# Mutating a minibinder against a Clostridium amidase

The target was N-acetylmuramoyl-L-alanine amidase from Clostridium, possibly a single domain of the enzyme.

Target sequence: MKYGIDAMMNCLEEELTLSHYVKEYMINRINELGHIAVNCEVGKSKNLGESLYNKVKIANNARVDLFFSIKISLAKTSSVVLYTKGDAAKTMAEDIIKSLDELKFSSGNIVSDSKLYLIKNIKAEVLLAEIEINDADEEILKQISEKILKIIVI

Starting minibinder sequence: GIEVLLSPVGSPKRSPELRQVAHYPDDPPEEKDQDAKDFINLVMEEEGENAELEIDVLEDGEWSSFKSTDREEIEDKLRELGVILEQ

Predicted complex (target, then binder):
Amino acid sequence: MKYGIDAMMNCLEEELTLSHYVKEYMINRINELGHIAVNCEVGKSKNLGESLYNKVKIANNARVDLFFSIKISLAKTSSVVLYTKGDAAKTMAEDIIKSLDELKFSSGNIVSDSKLYLIKNIKAEVLLAEIEINDADEEILKQISEKILKIIVI
Amino acid sequence: GIEVLLSPVGSPKRSPELRQVAHYPDDPPEEKDQDAKDFINLVMEEEGENAELEIDVLEDGEWSSFKSTDREEIEDKLRELGVILEQ
């Protein structure tokens, strides 16, 4: 399969660094597993709309099968919210929540009826993950990444 | 047609990928109006009444933006763009 992998924009540099770590880890692992990972993160743009537009162009021009974007945030508890487009992405989101329970996540939610720009404009299945954690060490980030990869790379 | 994206500026709580509403020319008018107003209310509730909002417009392949911390200016711009209703 071909995957579009992205890290969400974030004004907090510490959180952006965590999101970048997960994105790069997943890209490398997808390639090691014999699949294709396309980096969909964009550089500096005129405005927020253009940035989202450029992510859509990368994913759609590459004809990815699944677009996955991650945001890692620091919070008092561990939680996940998954925004989905498509039946496969929704099933993956359900399975990811179950898989993250093993890492003691306190809550998980799925949003499947979003009017988000990426959801409306990317042709592929879409999975956007907002993940909150209370301790940002490398081992936790790797564990989260592997739990997600186990579900999205079959 | 004219595509319009409404988002908060510099919000630490959510990324622009997760905190915006997009509007398209063929969207139902009452639904566009309600969605934009609900989104502005949500941002003001979460970020405060002085939260900065950004309106990004894609027209004829070109992006432009309008930013303001003044809700009335944001709503006036959205009204001009046909996103919220005149009444």

All structures and binding outcomes described here are computed predictions, with no affinity measurements behind them.

## Step 1: p.Glu3Gln

The mutation p.Glu3Gln, in the binder's first strand, made no appreciable difference to predicted binding. Glu3 had only grazed the target's Tyr117, whereas the neutral amide of glutamine formed a hydrogen bond with it. Elsewhere, binder Glu54 lost its hydrogen bond to the backbone of target Leu48, which may have offset the gain. The starting design remained the parent sequence.

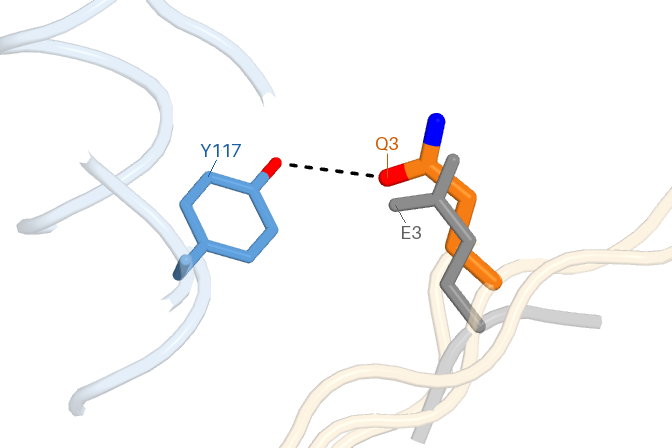
The p.Glu3Gln mutation beside target Tyr117, with the old side chain in gray, the new one in orange and target residues in blue. These views use one predicted model apiece and draw its polar contacts as dashes; a bond that most other predictions lack is treated as absent in the text.

## Step 2: p.Tyr24Glu

With p.Tyr24Glu, the design was predicted to bind better. The tyrosine, in a binder loop, had rested against target Lys120 and hydrogen-bonded to Asn121. Glutamate gave up the packing but kept the bond. Nearby, binder Ala22 gained a backbone-to-backbone hydrogen bond with target Lys115, Val21 settled against that same lysine, and Glu3 bonded to target Tyr117. The binder's Pro12, Arg14 and Glu54 lost contacts with target Leu12, Tyr83 and Leu48, respectively.

Removing the ring may have let the binder's second strand sit more closely along the target, and an acid plausibly suited this lysine-rich edge. The variant became the parent sequence.

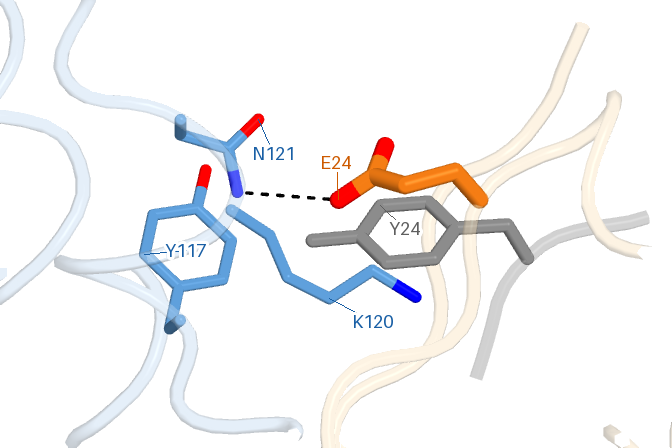
The p.Tyr24Glu mutation with target Tyr117, Lys120 and Asn121.

## Step 3: p.Asp35Glu

Lengthening an acid in the binder's first helix, p.Asp35Glu, was expected to hurt. Both side chains lay against target Lys115 and formed a salt bridge with it. However, binder Glu31 lost its own salt bridge to that lysine, Val21 slipped away from it, and Glu24 no longer bonded to target Asn121. The extra methylene probably disturbed an arrangement that depended on reach as well as charge. Asp35 was kept.

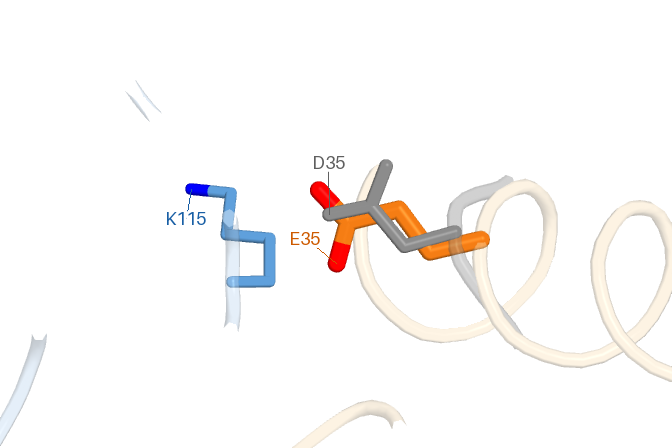
The p.Asp35Glu mutation next to target Lys115.

## Step 4: p.Glu3Asp and p.Leu5Ile

Together, p.Glu3Asp and p.Leu5Ile left predicted binding about where it was. In the first strand, the shorter Asp3 preserved the hydrogen bond to target Tyr117 and also leaned against it. Leu5 had touched both Leu48 and Tyr117 of the target, but the beta-branched isoleucine reached only the tyrosine. Binder Ser15 also drew away from target Lys71. These small gains and losses may have cancelled, and neither mutation was retained.

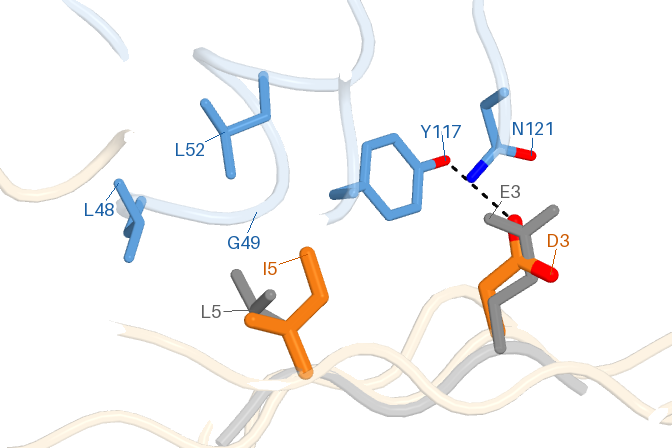
The p.Leu5Ile and p.Glu3Asp mutations among target Leu48, Gly49, Leu52, Tyr117 and Asn121.

## Step 5: p.Ser15Asn and p.Gln20Asn

The pair p.Ser15Asn and p.Gln20Asn, both in the binder's long loop, was expected to help. Like the serine before it, Asn15 lay against target Met8 and Lys71 and hydrogen-bonded to the backbone of Met9. Asn20 likewise preserved glutamine's contact with target Leu116 and its bond to the Tyr117 backbone. Binder Pro16 and Glu17 lost their packing against target Met9 and Leu118, respectively.

Asparagine is well suited to bonding with exposed backbone, but the contacts did not explain the improvement, and neither mutation could be credited alone. Both entered the parent sequence.

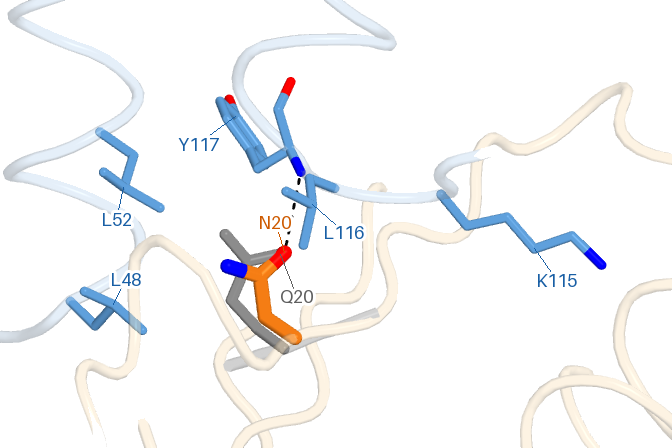
The p.Gln20Asn mutation with target Leu48, Leu52, Lys115, Leu116 and Tyr117.

## Step 6: p.Pro12Thr and p.Asp56Arg

Carrying p.Pro12Thr and p.Asp56Arg, the design was predicted to bind far worse. It could not be placed reliably on the target, so its new contacts were unknown. In the parent sequence, the loop residue Pro12 only brushed target Cys11 and Leu12. Asp56, in the third strand, fitted against target Asn47 and Gly49 and hydrogen-bonded to the Gly49 backbone.

A short carboxylate is a good partner for backbone amides near the start of a helix, where Gly49 lies, and a long, positive arginine would be a poor substitute. Losing the proline could also have loosened the loop. Both mutations were discarded.

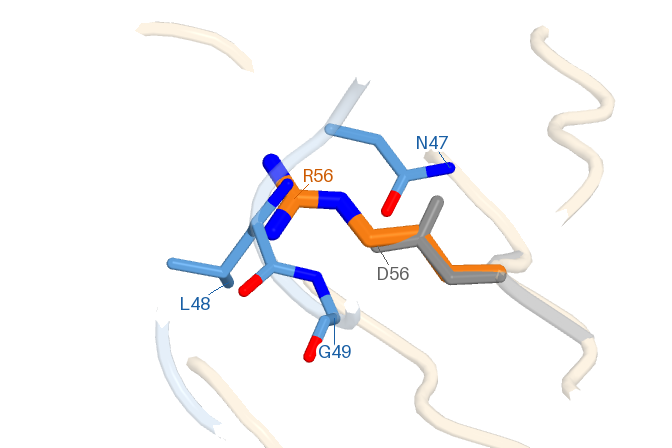
The p.Asp56Arg mutation near target Asn47, Leu48 and Gly49, with the variant superimposed on the earlier design's pose.

## Step 7: p.Gln34Glu, p.Glu59Lys and p.Ser64Thr

Combining p.Gln34Glu, p.Glu59Lys and p.Ser64Thr was expected to hurt substantially. Position 34 in the first helix and position 59 in the third strand had no persistent contact with the target before or after. Position 64, in the fourth strand, merely skimmed target Asn47 in either form. Yet binder Asn15 lost its hydrogen bond to the target's Met9 backbone, and Glu24 lost its bond to target Asn121. The effect appeared indirect, perhaps through altered charge or shape, and the parent sequence stood.

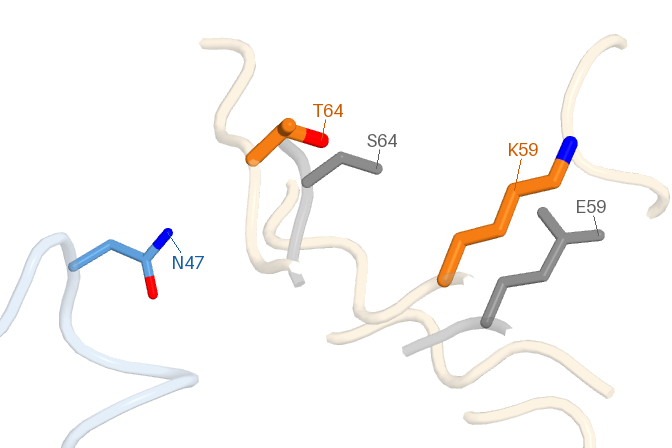
The p.Ser64Thr and p.Glu59Lys mutations, with target Asn47 drawn.

## Step 8: p.Ser7Thr, p.Ala22Met and p.Glu24Tyr

The variant with p.Ser7Thr, p.Ala22Met and p.Glu24Tyr was predicted to bind worse. Thr7, in the first strand, made fuller contact with target Leu48 than serine had. Met22, in the second strand, still touched target Tyr117 and bonded through its backbone to Lys120, but lacked alanine's backbone pairing with Lys115. The restored Tyr24 kept the bond to target Asn121.

The binder also lost the Asp27 salt bridge to target Lys120, and both Glu3 and Trp63 disengaged from target Tyr117. This fitted the preference for Glu24 seen in step 2, although the other mutations may have contributed. None was carried forward.

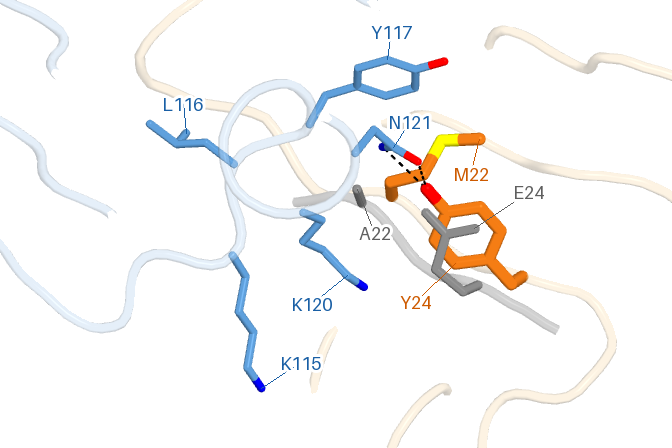
The p.Ala22Met and p.Glu24Tyr mutations beside target Lys115, Leu116, Tyr117, Lys120 and Asn121.

## Step 9: p.Ser64Thr

On its own, p.Ser64Thr was essentially neutral for predicted binding. Threonine, like serine, sat at the fringe of target Asn47, and its extra methyl added no contact. This suggested that the large loss in step 7 arose from the charge changes at binder positions 34 or 59, or from the combination. Ser64 stayed.

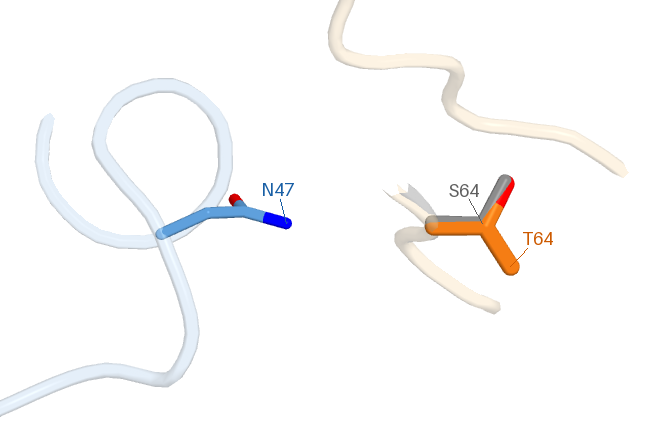
The p.Ser64Thr mutation near target Asn47.

## Step 10: p.Asn20Trp, p.Asp27Ala and p.Asp56Ser

Predicted binding became far worse with p.Asn20Trp, p.Asp27Ala and p.Asp56Ser. Tryptophan lost Asn20's hydrogen bond to the target's Tyr117 backbone and made only glancing contact with Lys115, Leu116 and Tyr117. Alanine removed the salt bridge between binder loop position 27 and target Lys120. Ser56 bonded to target Asn47 but gave up aspartate's hold on Gly49.

Packing shifted too: binder Leu18 reached target Leu116, and Ala22 and Glu24 met Lys120, while Leu5 left target Leu48 and Ala22 left Tyr117. Binder Asn15 again lost its backbone partner. The new contacts apparently could not replace the polar anchors, though the damage could not be assigned to any one mutation. The parent sequence was unchanged.

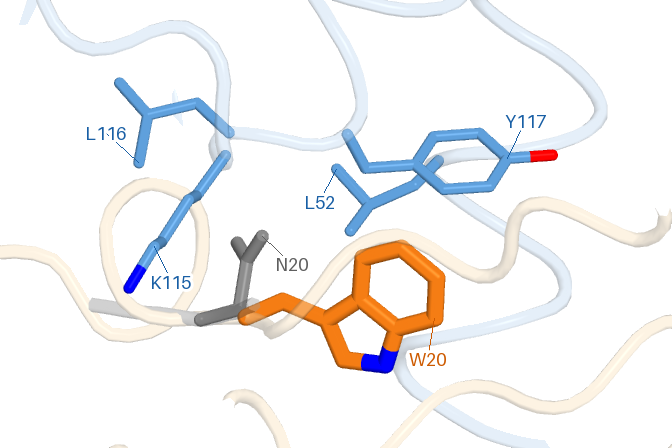
The p.Asn20Trp mutation with target Leu52, Lys115, Leu116 and Tyr117.

## Step 11: p.Ala22Phe

Introducing p.Ala22Phe had little effect on predicted binding. Phenylalanine preserved the backbone hydrogen bonds to target Lys115 and Lys120 and extended the packing from Tyr117 to Lys120 and Asn121. Binder Glu24 exchanged its bond to target Asn121 for a salt bridge with Lys120, while Glu3 lost its bond to target Tyr117. There was thus room for a ring, and the backbone pairing seemed to matter more than side-chain size. Ala22 was retained.

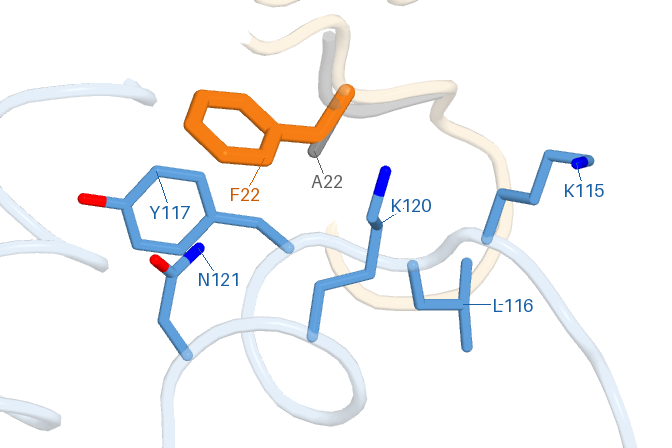
The p.Ala22Phe mutation alongside target Lys115, Leu116, Tyr117, Lys120 and Asn121.

## Step 12: p.Leu5Ile, p.Leu18Arg and p.Asp56Lys

A design bearing p.Leu5Ile, p.Leu18Arg and p.Asp56Lys was predicted to bind far worse. No dependable binding geometry emerged. In the parent sequence, Leu5 touched target Leu48 and Tyr117, Asp56 held the Gly49 backbone, and the loop residue Leu18 nestled among target Met8, Tyr83, Leu128 and Glu130.

Isoleucine had been tolerated in step 4, making the other mutations likelier causes. Arginine would put a charge into largely hydrophobic surroundings, despite the nearby target Glu130, and lysine could not accept aspartate's hydrogen bond. All three were dropped.

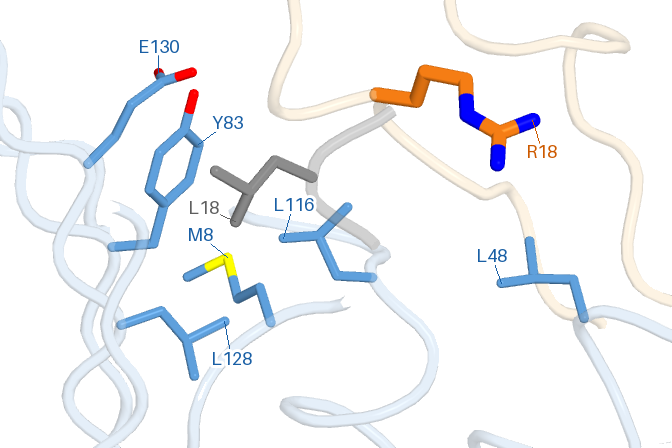
The p.Leu18Arg mutation among target Met8, Leu48, Tyr83, Leu116, Leu128 and Glu130, with the variant overlaid on the earlier design's pose.

## Step 13: p.Glu3Gln, p.Val9Pro and p.His23Phe

The combination of p.Glu3Gln, p.Val9Pro and p.His23Phe was expected to help. Glu3 had bonded to target Tyr117, and Gln3 kept that bond, lay against the tyrosine and added a bond to Asn121. Loop position 9 stayed clear of the target, and position 23 in the second strand only brushed target Lys120 with either ring.

Glutamine can both donate and accept hydrogen bonds, which suited these partners, but it had been neutral alone in step 1. The gain might therefore have depended on the intervening changes, or on Pro9 and Phe23 steadying the binder. All three joined the parent sequence.

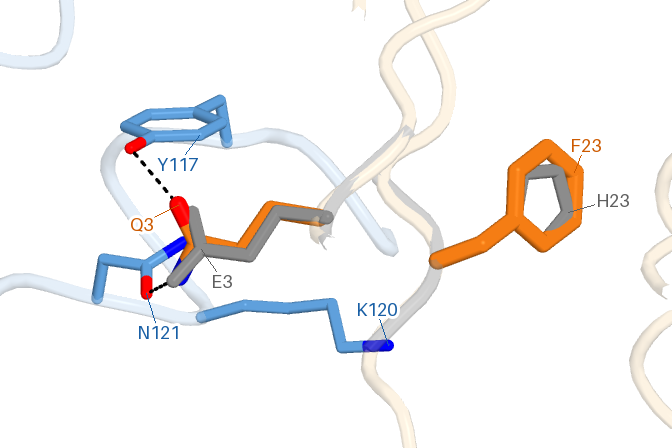
The p.Glu3Gln and p.His23Phe mutations with target Tyr117, Lys120 and Asn121.

## Step 14: p.Lys67Arg

Predicted binding hardly moved with p.Lys67Arg. This fourth-strand position did not engage the target with either side chain, and the positive charge was conserved. Lys67 remained in the parent sequence.

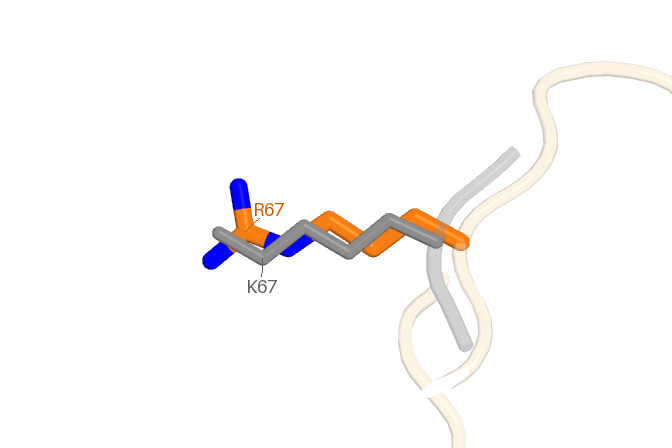
The p.Lys67Arg mutation, with no target residue near enough to draw.

## Step 15: p.Glu17Arg

Reversing a charge in the long loop, p.Glu17Arg, was expected to hurt. Glu17 had lain against target Met8, Met9 and Leu52, hydrogen-bonded to the Met9 backbone and formed a salt bridge with Lys55. It also sat near the like charge of target Asp6, but arginine gained nothing from that acid and made no lasting target contact. Binder Asn15 lost its hold on target Met8, Met9 and Lys71 as well. Glutamate appeared to anchor this stretch of loop, and it was kept.

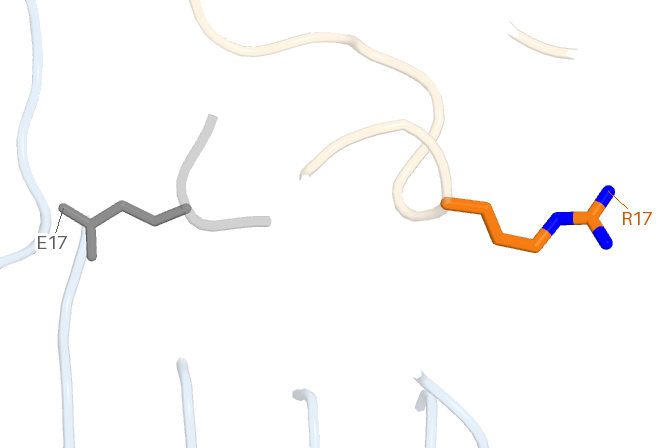
The p.Glu17Arg mutation, with the old binder superimposed on the new pose and no target residue within drawing range.

## Step 16: p.Lys37Ile and p.Leu53Phe

With p.Lys37Ile and p.Leu53Phe, the design was predicted to bind about as well as the parent sequence. The positions, in the first helix and third strand respectively, stayed off the target before and after, so the added hydrophobic surface found no partner there. Neither mutation was adopted.

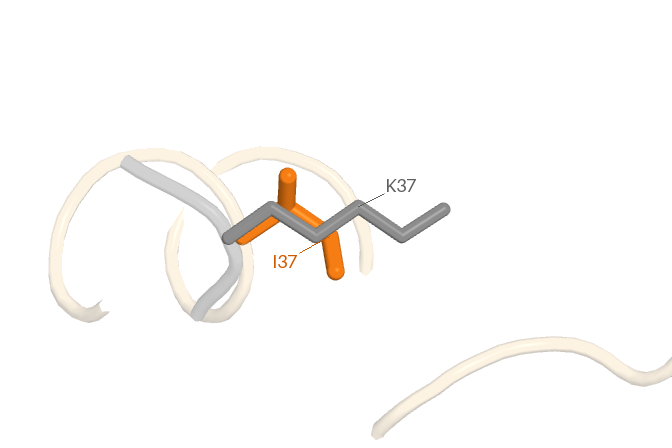
The p.Lys37Ile mutation, with no target residue close enough to show.

## Step 17: p.Glu17Lys

The p.Glu17Lys variant was predicted to bind worse. Like arginine, lysine lost glutamate's contacts around target Met9 and Lys55, and binder Asn15 came away with it. The loop found other partners, with binder Pro16 touching and backbone-bonding to target Tyr83 and Arg19 meeting target Leu116, but these did not compensate. The similar response to both basic residues suggested that the acid's pairing with Lys55 and the Met9 backbone outweighed any repulsion from target Asp6. Glu17 stayed.

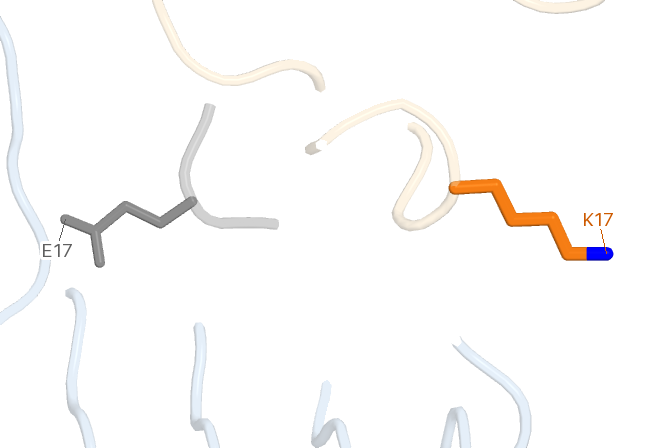
The p.Glu17Lys mutation, with the old binder overlaid on the new pose and no target residue near enough to appear.

## Step 18: p.Ser64Thr

In the current parent sequence, p.Ser64Thr again left predicted binding essentially unchanged. Either side chain only grazed target Asn47, as in step 9, and serine was retained.

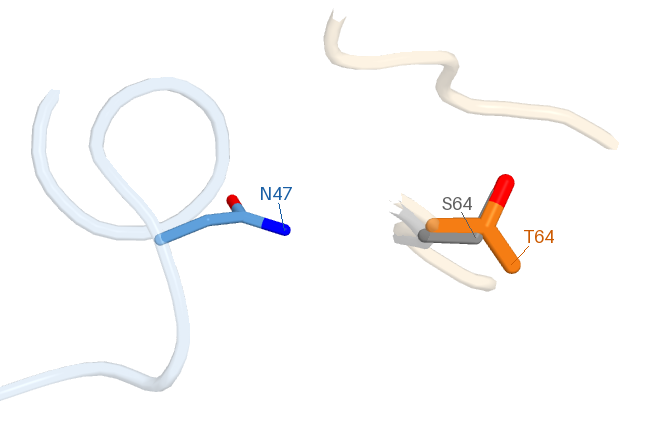
The p.Ser64Thr mutation beside target Asn47.

## The best design and what the target favors

The best design came from step 13 and carried p.Glu3Gln, p.Val9Pro, p.Ser15Asn, p.Gln20Asn, p.His23Phe and p.Tyr24Glu. It was predicted to bind far better than the starting design, with a confidently modelled interface.

Final sequence: GIQVLLSPPGSPKRNPELRNVAFEPDDPPEEKDQDAKDFINLVMEEEGENAELEIDVLEDGEWSSFKSTDREEIEDKLRELGVILEQ

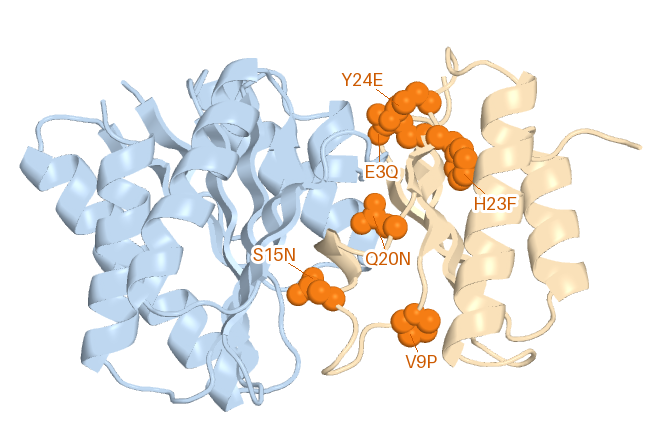
The final complex, with the target in pale blue, the binder in pale orange and side chains that differ from the start as orange spheres.

In the binder's long loop, the predictions favored an acid at position 17, facing target Lys55 and the Met9 backbone. The best design flanked it with compact asparagines at 15 and 20, which bonded to target backbone, and a hydrophobic Leu18 against target Met8, Tyr83 and Leu128.

Along the target's stretch from Lys115 to Asn121, the predictions favored backbone pairing through binder position 22, where alanine sufficed, and glutamate over tyrosine at 24. Binder Asp27 paired with target Lys120, and Glu31 and Asp35 with Lys115, while Gln3 and Leu5 met target Tyr117. At the target helix beginning at Leu48, binder Asp56 held the Gly49 backbone, with Leu58 and Trp63 covering target Tyr53.

The clearest changes to avoid, each predicted to hurt on its own, were a positive charge at binder position 17 and a longer acid at 35. Replacing Asp56, or introducing Arg18 or Trp20, accompanied large predicted losses, although always alongside other mutations, and charge changes away from the interface were not reliably harmless. Overall, the predictions favored well-placed acids and backbone hydrogen bonds around modest hydrophobic contacts over simply adding bulk.